Fitting a nanobody to a loop-rich site on a chitin-binding domain protein

The chemical problem at this site was that greasy and polar groups shared a surface built mostly from loops. Methionine and aromatic rings, which favor being covered, lay among acids and amides, which need hydrogen-bond partners if they lose their water. The target was a chitin-binding type-2 domain-containing protein from Thermomonosporaceae. Every structure and outcome here was computed, and nothing was measured in an assay.

Target sequence: MHTTLSKLTATAAAAVALTSLYPAAAHAGQAVRSFVYKGQTCEDHSYDRTASYHCWAGPPDAQMYQTQARCSDGSYKHGNYEWYTSKYFSLVSCPPGTSVTWSRPEPQYD

Starting nanobody: QVQLVESGGGLVQAGGSLRLSCAASGSDLRLYGTGWYRQAPGKQRELVAAITRKGKIIYADSVKGRFTLSRDNAKNTVYLQMNSLKPEDTAVYYCNVQEDGSYWGQGTQVTVSS

Structure prediction before any mutation:
């Protein structure tokens, strides 16, 4: 996953950072895309203009999460909500002609 | 052993209302996360509304202010009141219980004509 500065940073930071959000780019470290963020265990499945996460474990006070992204035009986008027990991904696309500059799965605390 | 039976779908004109019901047996809906998904042809199934085990209610942004999720514990039934319906709401609506992520209803078709 190397499309923007944030994706490369996540790949490098996931290996060494304590709370990094940015796993794996396509040309760097392909084997492991899982990461921990705010007590969530997630995989980054982002592609093209789409931020996409599948989280299968979350903090004790949340059952659901939502992918949130910032786009290169400065906008913020919110994806669908998903349960940590769901097989479905939480994802959101930035508008055509833009790119994802930052994204993360955010827990929906009870 | 868990069974979910959805009802209340149908054809309605834009601006109209429908109330979907999901009656559960074999599971106590108070103990688990429960909600509604929808899927339009050619699109990914998406969560519409949910109530968590702790009672938090979450709505998809596209339905906030128009749809209301509620639960009747005595009837072990969850409802989706859908108001101000739009053609974009046309989909098969599915009830789901998050006991282990494996229980779905059969779906009920909602069609909103312009």
């Amino acid at each position: 996953m190397h499309t923007t500065l944030s994706k490369l940073t996540a790949t490098a930071a996931a290996a060494v950072a304590l709370t990094s959000l940015y796993p794996a780019a396509a040309h760097a470290g392909q084997a492991v895309r899982s990461f921990v963020y705010k007590g969530q265990t997630c995989e980054d499945h982002s592609y093209d203009r789409t931020a996409s996460y599948h989280c299968w474990a979350g903090p004790p006070d949340a059952q659901m999460y939502q992918t949130q992204a910032r786009c290169s035009d400065g906008s913020y986008k919110h994806g669908n909500y998903e349960w940590y027990t769901s097989k479905y991904f939480s994802l959101v696309s930035c508008p055509p002609g833009t790119s994802v500059t930052w994204s993360r799965p955010e827990p929906q605390y009870d | 052993q868990v069974q979910l039976v959805e009802s209340g779908g149908g054809l309605v004109q834009a601006g109209g209302s429908l109330r979907l019901s999901c009656a559960a047996s074999g599971s106590d809906l108070r103990l688990y996360g429960t909600g509604w998904y929808r899927q339009a042809p050619g699109k990914q199934r998406e969560l519409v509304a949910a109530i968590t085990r702790k009672g938090k209610i979450i709505y998809a942004d596209s339905v906030k202010g128009r749809f209301t999720l509620s639960r009747d514990n005595a009837k072990n039934t969850v409802y989706l009141q859908m108001n101000s319906l739009k053609p974009e709401d046309t989909a098969v609506y599915y009830c789901n219980v998050q006991e282990d992520g494996s229980y779905w209803g059969q779906g009920t078709q909602v069609t909103v004509s312009s």

Numbering runs sequentially along each chain rather than by an antibody scheme. Swaps are always in the binder, and target residues are labelled as such.

In the starting model, CDR2 ran along target Q63, M64, Y81 and the tail from Q108 to D110. CDR3 reached target W83 and T85, while the framework met target E82 and Y88 and helped cover the hydrophobic patch. This design began as the current lead, against which each trial was compared.

Trial 1 was I51→L in CDR2, where isoleucine only grazed target W83. Predicted affinity was maintained. Leucine grazed the same ring, so moving a branch on this peripheral side chain probably mattered little.

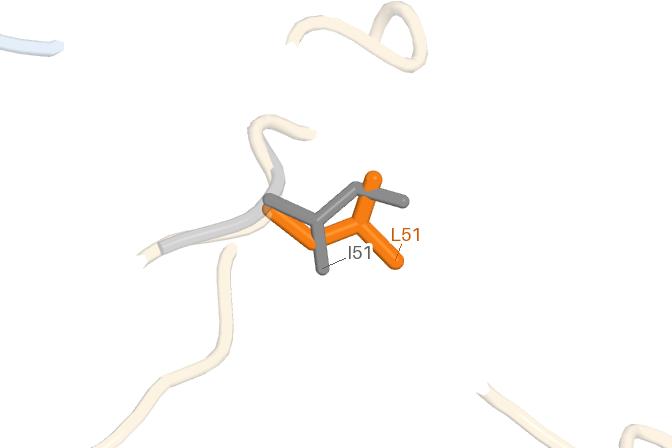
The I51→L swap, with no target residue near enough to draw; close-ups show old side chains in gray, new ones in orange and target residues in blue. Throughout, dashed lines are the polar contacts of just the one model drawn; the description keeps to bonds found in a majority of the models.

Trial 2 combined I51→S + K56→R + N96→Y. I51 and CDR3's N96 brushed target W83, while CDR2's K56 lay along target Q108, Y109 and D110 and hydrogen-bonded to the Y109 backbone. The prediction came back down. R56 kept that bond and added one to target Q108, but stopped packing against Y109 and D110. Y96 reached target W83 and T85. The added contacts may not have repaid the poorer coverage of the tail.

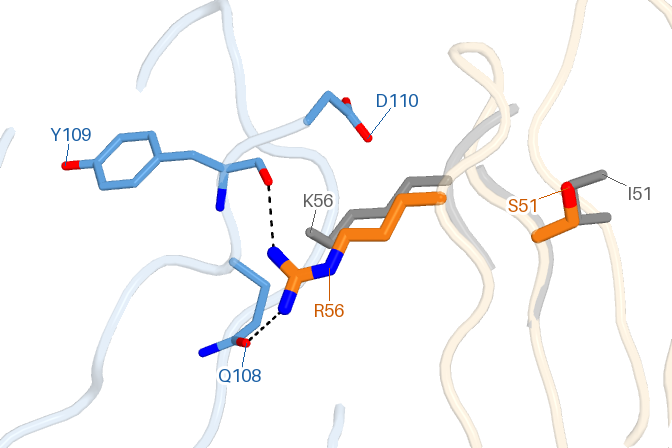
K56→R and I51→S, with target Q108, Y109 and D110.

Trial 3 made A50→V + K56→Y + I58→F + Y59→F, all in CDR2. A50 sat against target M64 and W83, K56 held the tail, I58 touched target M64, Y81 and Q108, and Y59 skimmed Y81. In a word, the prediction was worse. V50, F58 and F59 kept their partners, but Y56 touched only target D110. The binder shifted, and framework Y37 traded its hydrogen bond to target E82 for one to W83. Extra bulk may have displaced it.

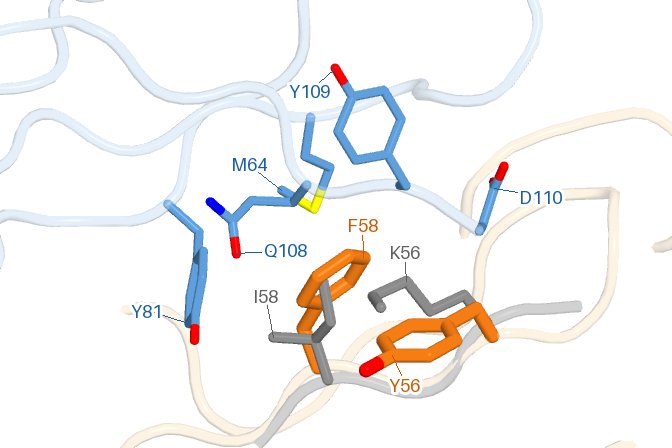
I58→F and K56→Y, with target M64, Y81 and Q108 to D110.

Trial 4 brought T52→R + K56→G + Y59→H. CDR2's T52 rested on target Q63 and M64 and hydrogen-bonded to D110, with K56 on the tail and Y59 at the rim. What came out was a decline in predicted binding. R52 reached target W83 and the Q108 backbone but lost the D110 bond, G56 made no lasting contact, and H59 stayed marginal. Giving up both original bonds to the tail was a plausible cost.

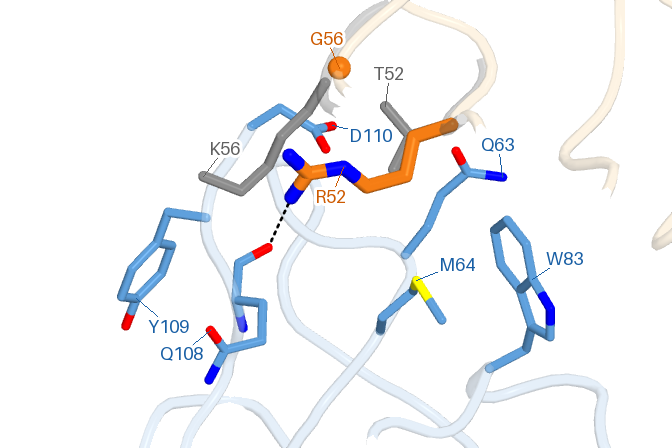
T52→R and K56→G, with target Q63, M64, W83 and Q108 to D110.

Trial 5 was A50→Y + I51→F + K56→N, replacing the methyl against target M64 and W83, its peripheral neighbor, and the lysine along the tail. Modelled affinity fell. Y50 kept alanine's partners, F51 had no stable contact, and N56 retained only the bond to the target Y109 backbone. The binder shifted and Y37 lost target E82, as in trial 3, suggesting limited room at position 50.

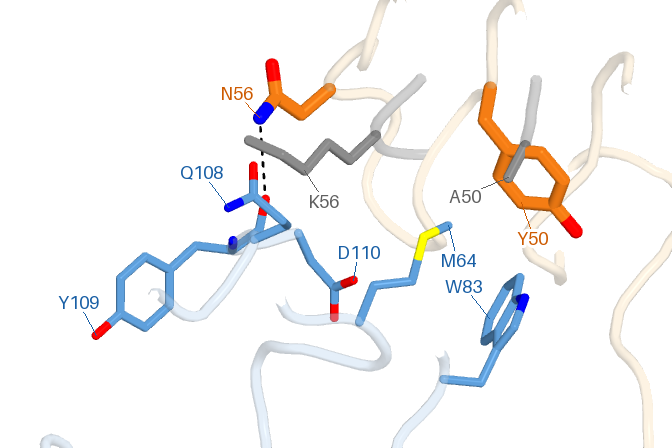
K56→N and A50→Y, with target M64, W83 and Q108 to D110.

Trial 6 tested R53→H + K56→N + Q98→V + D100→N. CDR2's R53 lay against target Q63 and bonded to it through the backbone, and K56 held the tail. In CDR3, Q98 covered target W83 and hydrogen-bonded to T85, while D100 had no regular partner. Predicted affinity worsened sharply. H53 added a bond to target Q63 and N100 stayed free, but N56 lost the Y109 bond, and valine could not hydrogen-bond to T85. Those polar losses probably outweighed the gain.

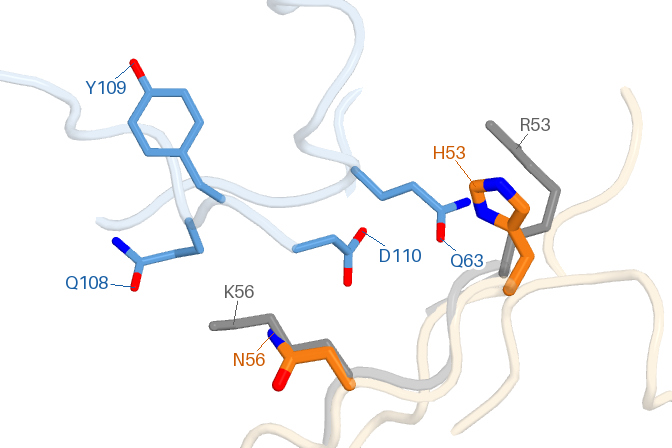
K56→N and R53→H, with target Q63 and Q108 to D110.

Trial 7 was R53→N + K54→Y + G101→Y. R53 met target Q63, its neighbor K54 leaned on target D110, and CDR3's G101 was unengaged. The prediction came back far lower. No reliable binding arrangement emerged, so there were no new contacts to read. Removing two positive charges near an acidic tail was one possible cause.

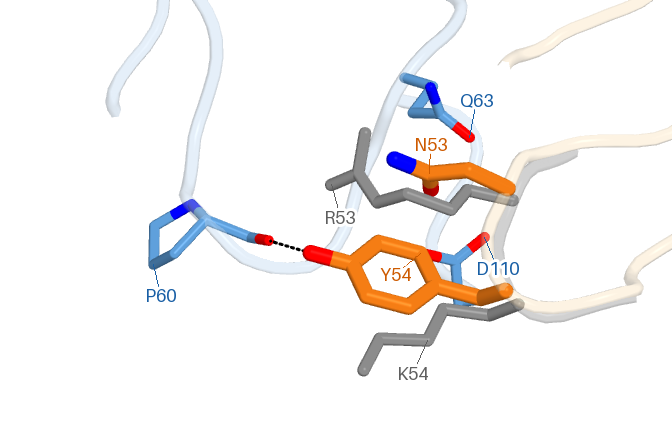
K54→Y and R53→N, with target P60, Q63 and D110.

Trial 8 changed only I58→L, at the side chain touching target M64, Y81 and Q108. The computed verdict was better, and this became the current lead. Leucine had the same partners, so the contacts alone did not explain the gain. Branching farther from the backbone may have eased the fit.

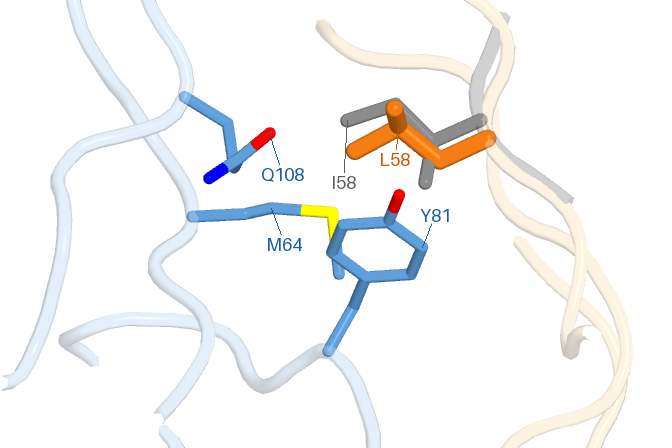
I58→L, with target M64, Y81 and Q108.

Trial 9 combined G33→L + K56→R + L58→I + S102→T. CDR1's G33 lay just within reach of target Q63 and W83, K56 held the tail, L58 met target M64, Y81 and Q108, and CDR3's S102 grazed target T85. The result was a steep decline in predicted binding. L33 pressed against target Q63 and M64, R56 added a bond to Q108, I58 kept leucine's partners, and T102 skimmed W83. The binder shifted, separating A50 from target M64 and Y37 from target E82 and Y88. Crowding at 33 was a plausible cause, though trial 8's gain had also been reversed.

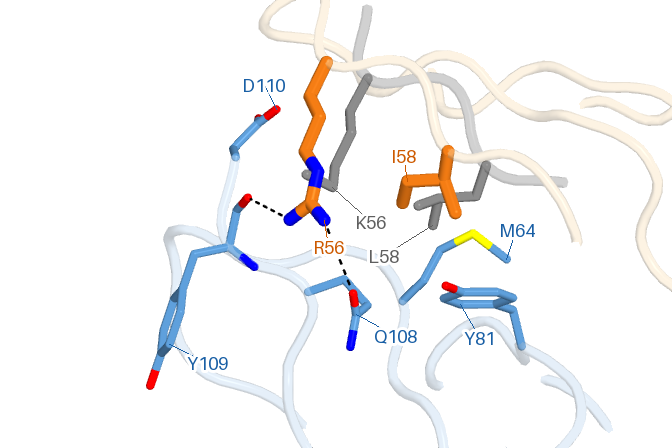
K56→R and L58→I, with target M64, Y81 and Q108 to D110.

Trial 10 made R30→S + K54→R + L58→N + S102→T. CDR1's R30 had no lasting contact, K54 touched target D110, L58 met target M64, Y81 and Q108, and S102 grazed target T85. Modelled affinity rose, and all four swaps entered the current lead. S30, R54 and T102 behaved much like their predecessors, while N58 packed only on target Y81. Framework L47 left target M64, and K56 stopped packing on target Q108 and Y109. Arginine may have suited the aspartate better, but this thinner interface offered no clear explanation.

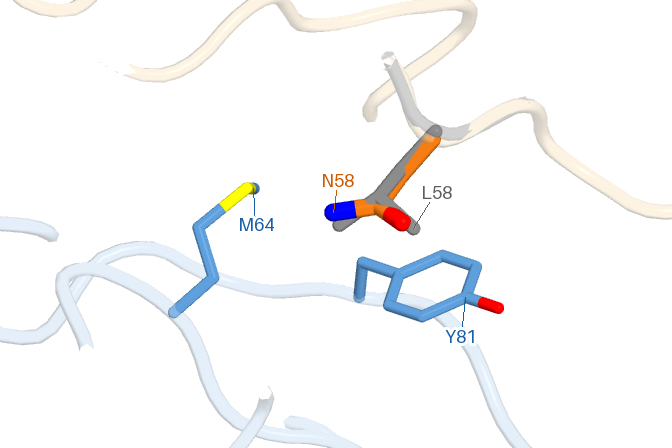
L58→N, with target M64 and Y81.

Trial 11 was G26→S + G33→F + I51→T + D100→E. G26 in CDR1 and D100 had no steady partners, while G33 and I51 sat at the edge of target W83. Predicted affinity worsened greatly. The model could not place the binder with confidence. A ring replacing glycine so near the target might have clashed, though that swap was not isolated.

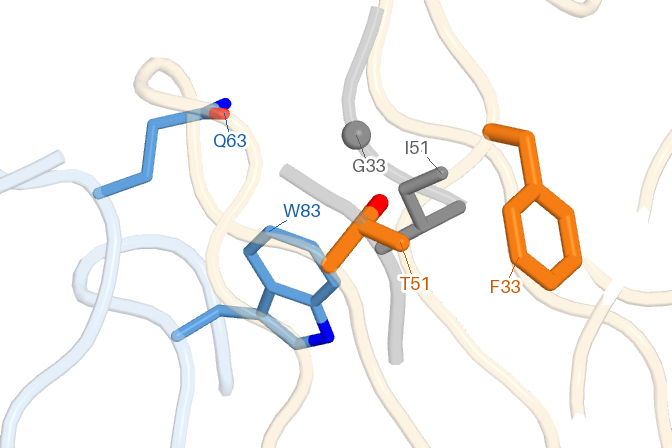
G33→F and I51→T, with target Q63 and W83.

Trial 12 tested G33→N + T52→S + R54→N + Y59→F. T52 and R54 both engaged target D110, G33 bordered target Q63 and W83, and Y59 skimmed target Y81. The prediction dropped a long way, again without a trustworthy complex. Filling the space at 33, trimming threonine's methyl or removing the charge at 54 could each have contributed.

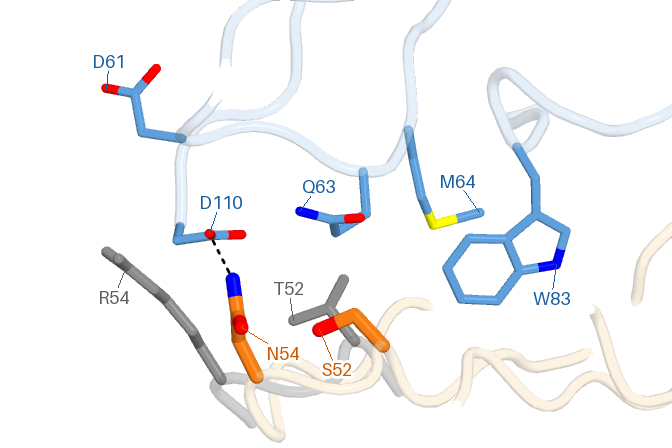
T52→S and R54→N, with target D61, Q63, M64, W83 and D110.

Trial 13 was Y103→P alone, at a CDR3 position with no sustained target contact. Put briefly, predicted binding was worse. Proline made no contact either, but the binder shifted. K56 regained packing on target Q108 and Y109, while Y37 lost target E82 and its packing on W83. Proline restricts the backbone and lacks an amide hydrogen, so it probably disturbed the base of CDR3.

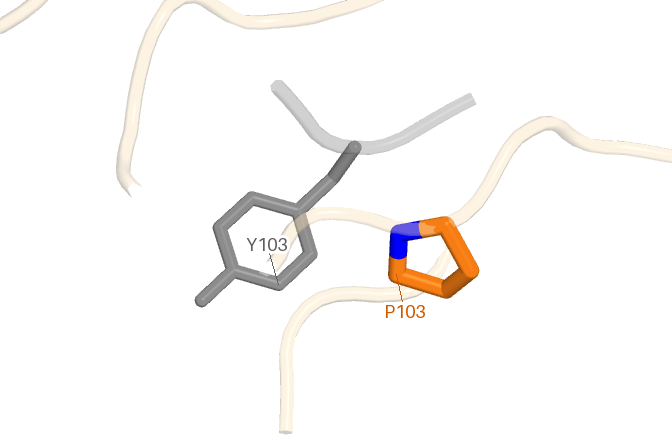
Y103→P, with no target residue near enough to draw.

Trial 14 tried Y103→F at the same unengaged position. This gave no real shift in predicted binding, and the current lead stayed. Phenylalanine also lacked a steady partner. The hydroxyl seemed dispensable when the ring and an ordinary backbone remained.

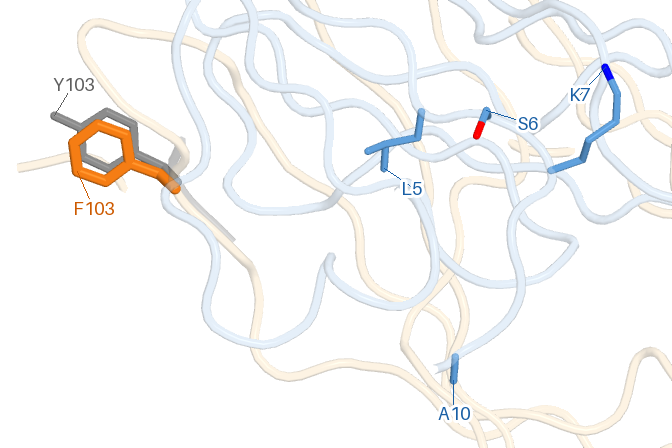
Y103→F, with target L5, S6, K7 and A10.

Trial 15 combined G33→A + Y59→D + G101→R. G33 bordered target Q63 and W83, Y59 brushed target Y81, and G101 was free. Computed affinity fell steeply. A33 packed against target W83, D59 stayed marginal, and R101 found no partner. L47 gained target M64 and W83, while T52 lost M64. Even a methyl at 33 may have upset the fit, though the new charges or the lost glycine at 101 could also have been responsible.

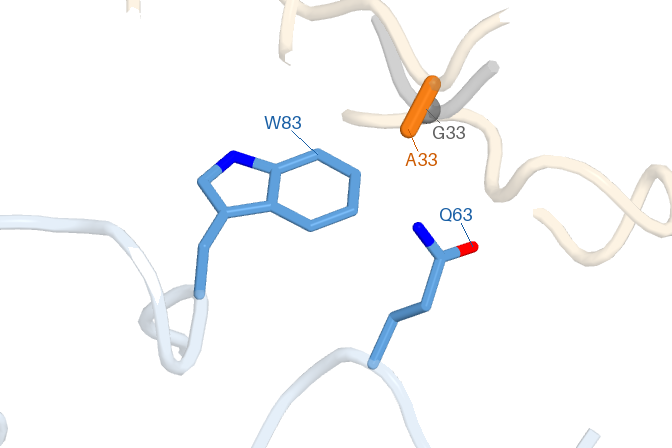
G33→A, with target Q63 and W83.

Trial 16 was L31→F + E99→R + D100→G, one swap in CDR1 and two in CDR3, all at residues without steady target contacts. Predicted affinity improved, and the trio joined the current lead. F31 and R99 remained unengaged, G100 grazed target T85, and the binder's framework D61 gained packing on target H78, in a strand. Direct contacts explained little. Removing two acids might have eased repulsion from the site's acidic groups, or glycine might have relaxed the loop.

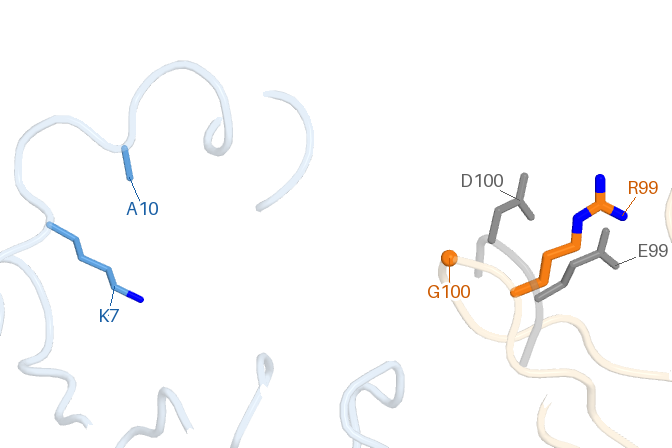
D100→G and E99→R, with target K7 and A10.

Trial 17 made G33→A + R54→L + N58→D + T102→H. In the current lead, R54 formed a salt bridge with target D110 and N58 touched target M64 and Y81. G33 bordered target Q63 and W83, and T102 skimmed target T85 and S86. The prediction came back much lower, with no dependable placement of the binder. Leucine could not form the salt bridge, aspartate put a charge beside a hydrophobic patch, and position 33 was filled again, so several causes were plausible.

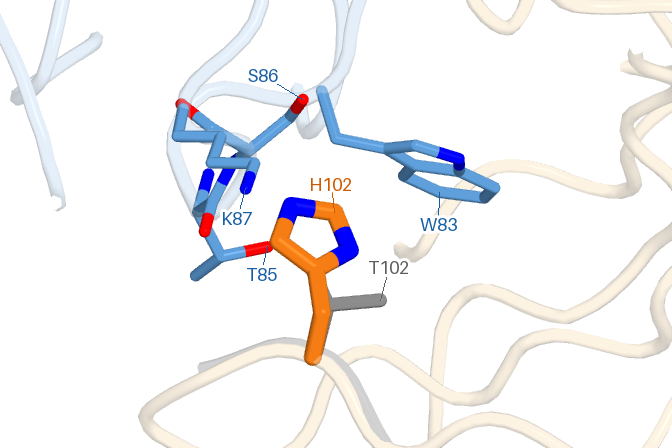
T102→H, with target W83, T85, S86 and K87.

Trial 18 was T52→Y + R53→T + N58→V + Q98→H. T52 met target Q63, M64 and D110, R53 held target Q63, N58 touched target M64 and Y81, and Q98 engaged target W83 and T85. Summed up, the prediction was far worse. Y52 exchanged the bond to target D110 for one to the Q108 backbone. T53 added a bond to target Q63 but lost packing there, V58 kept its partners, and H98 bonded to both target W83 and T85. R54 gained a salt bridge to target D61, while binder D61 lost target H78. The new bonds apparently did not compensate for the lost ones.

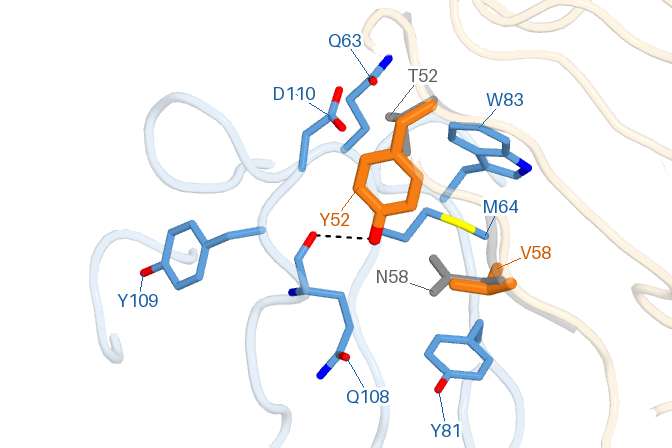
T52→Y and N58→V, with target Q63, M64, Y81, W83 and Q108 to D110.

The best design overall was the one from trial 16, predicted to bind far better than the start and with a confidently modelled interface. It carried R30→S + L31→F + K54→R + I58→N + E99→R + D100→G + S102→T.

Final nanobody: QVQLVESGGGLVQAGGSLRLSCAASGSDLSFYGTGWYRQAPGKQRELVAAITRRGKINYADSVKGRFTLSRDNAKNTVYLQMNSLKPEDTAVYYCNVQRGGTYWGQGTQVTVSS

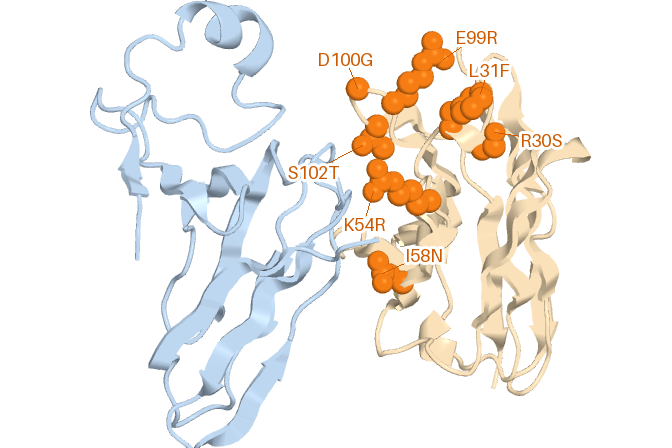
The final complex, with the target in pale blue, the binder in pale orange and side chains that differ from the start as orange spheres.

The predictions favored a compact CDR2 with polar groups facing the target's tail. That meant a small A50 against target M64 and W83, T52's hydroxyl and a positive residue at 54 beside target D110, R53 along target Q63, and K56 reaching the target Y109 backbone. At 58, next to target M64 and Y81, leucine beat isoleucine, and asparagine was accepted within an improved combination.

Elsewhere, they favored Q98 covering target W83 and bonding to T85, and a CDR3 with fewer acids. The framework carried much of the rest, with Y37 on target E82, W83 and Y88, R45 and W104 on target Y88, and binder D61 on target H78.

The changes to avoid, by these predictions, were proline at 103, any side chain at 33, extra bulk at 50 or 52, replacing R53 or K56, and losing the charge at 54. Only the proline was tested alone, so the others remain inferences from combined swaps. Extra contacts repeatedly failed to improve the prediction when existing ones were disturbed.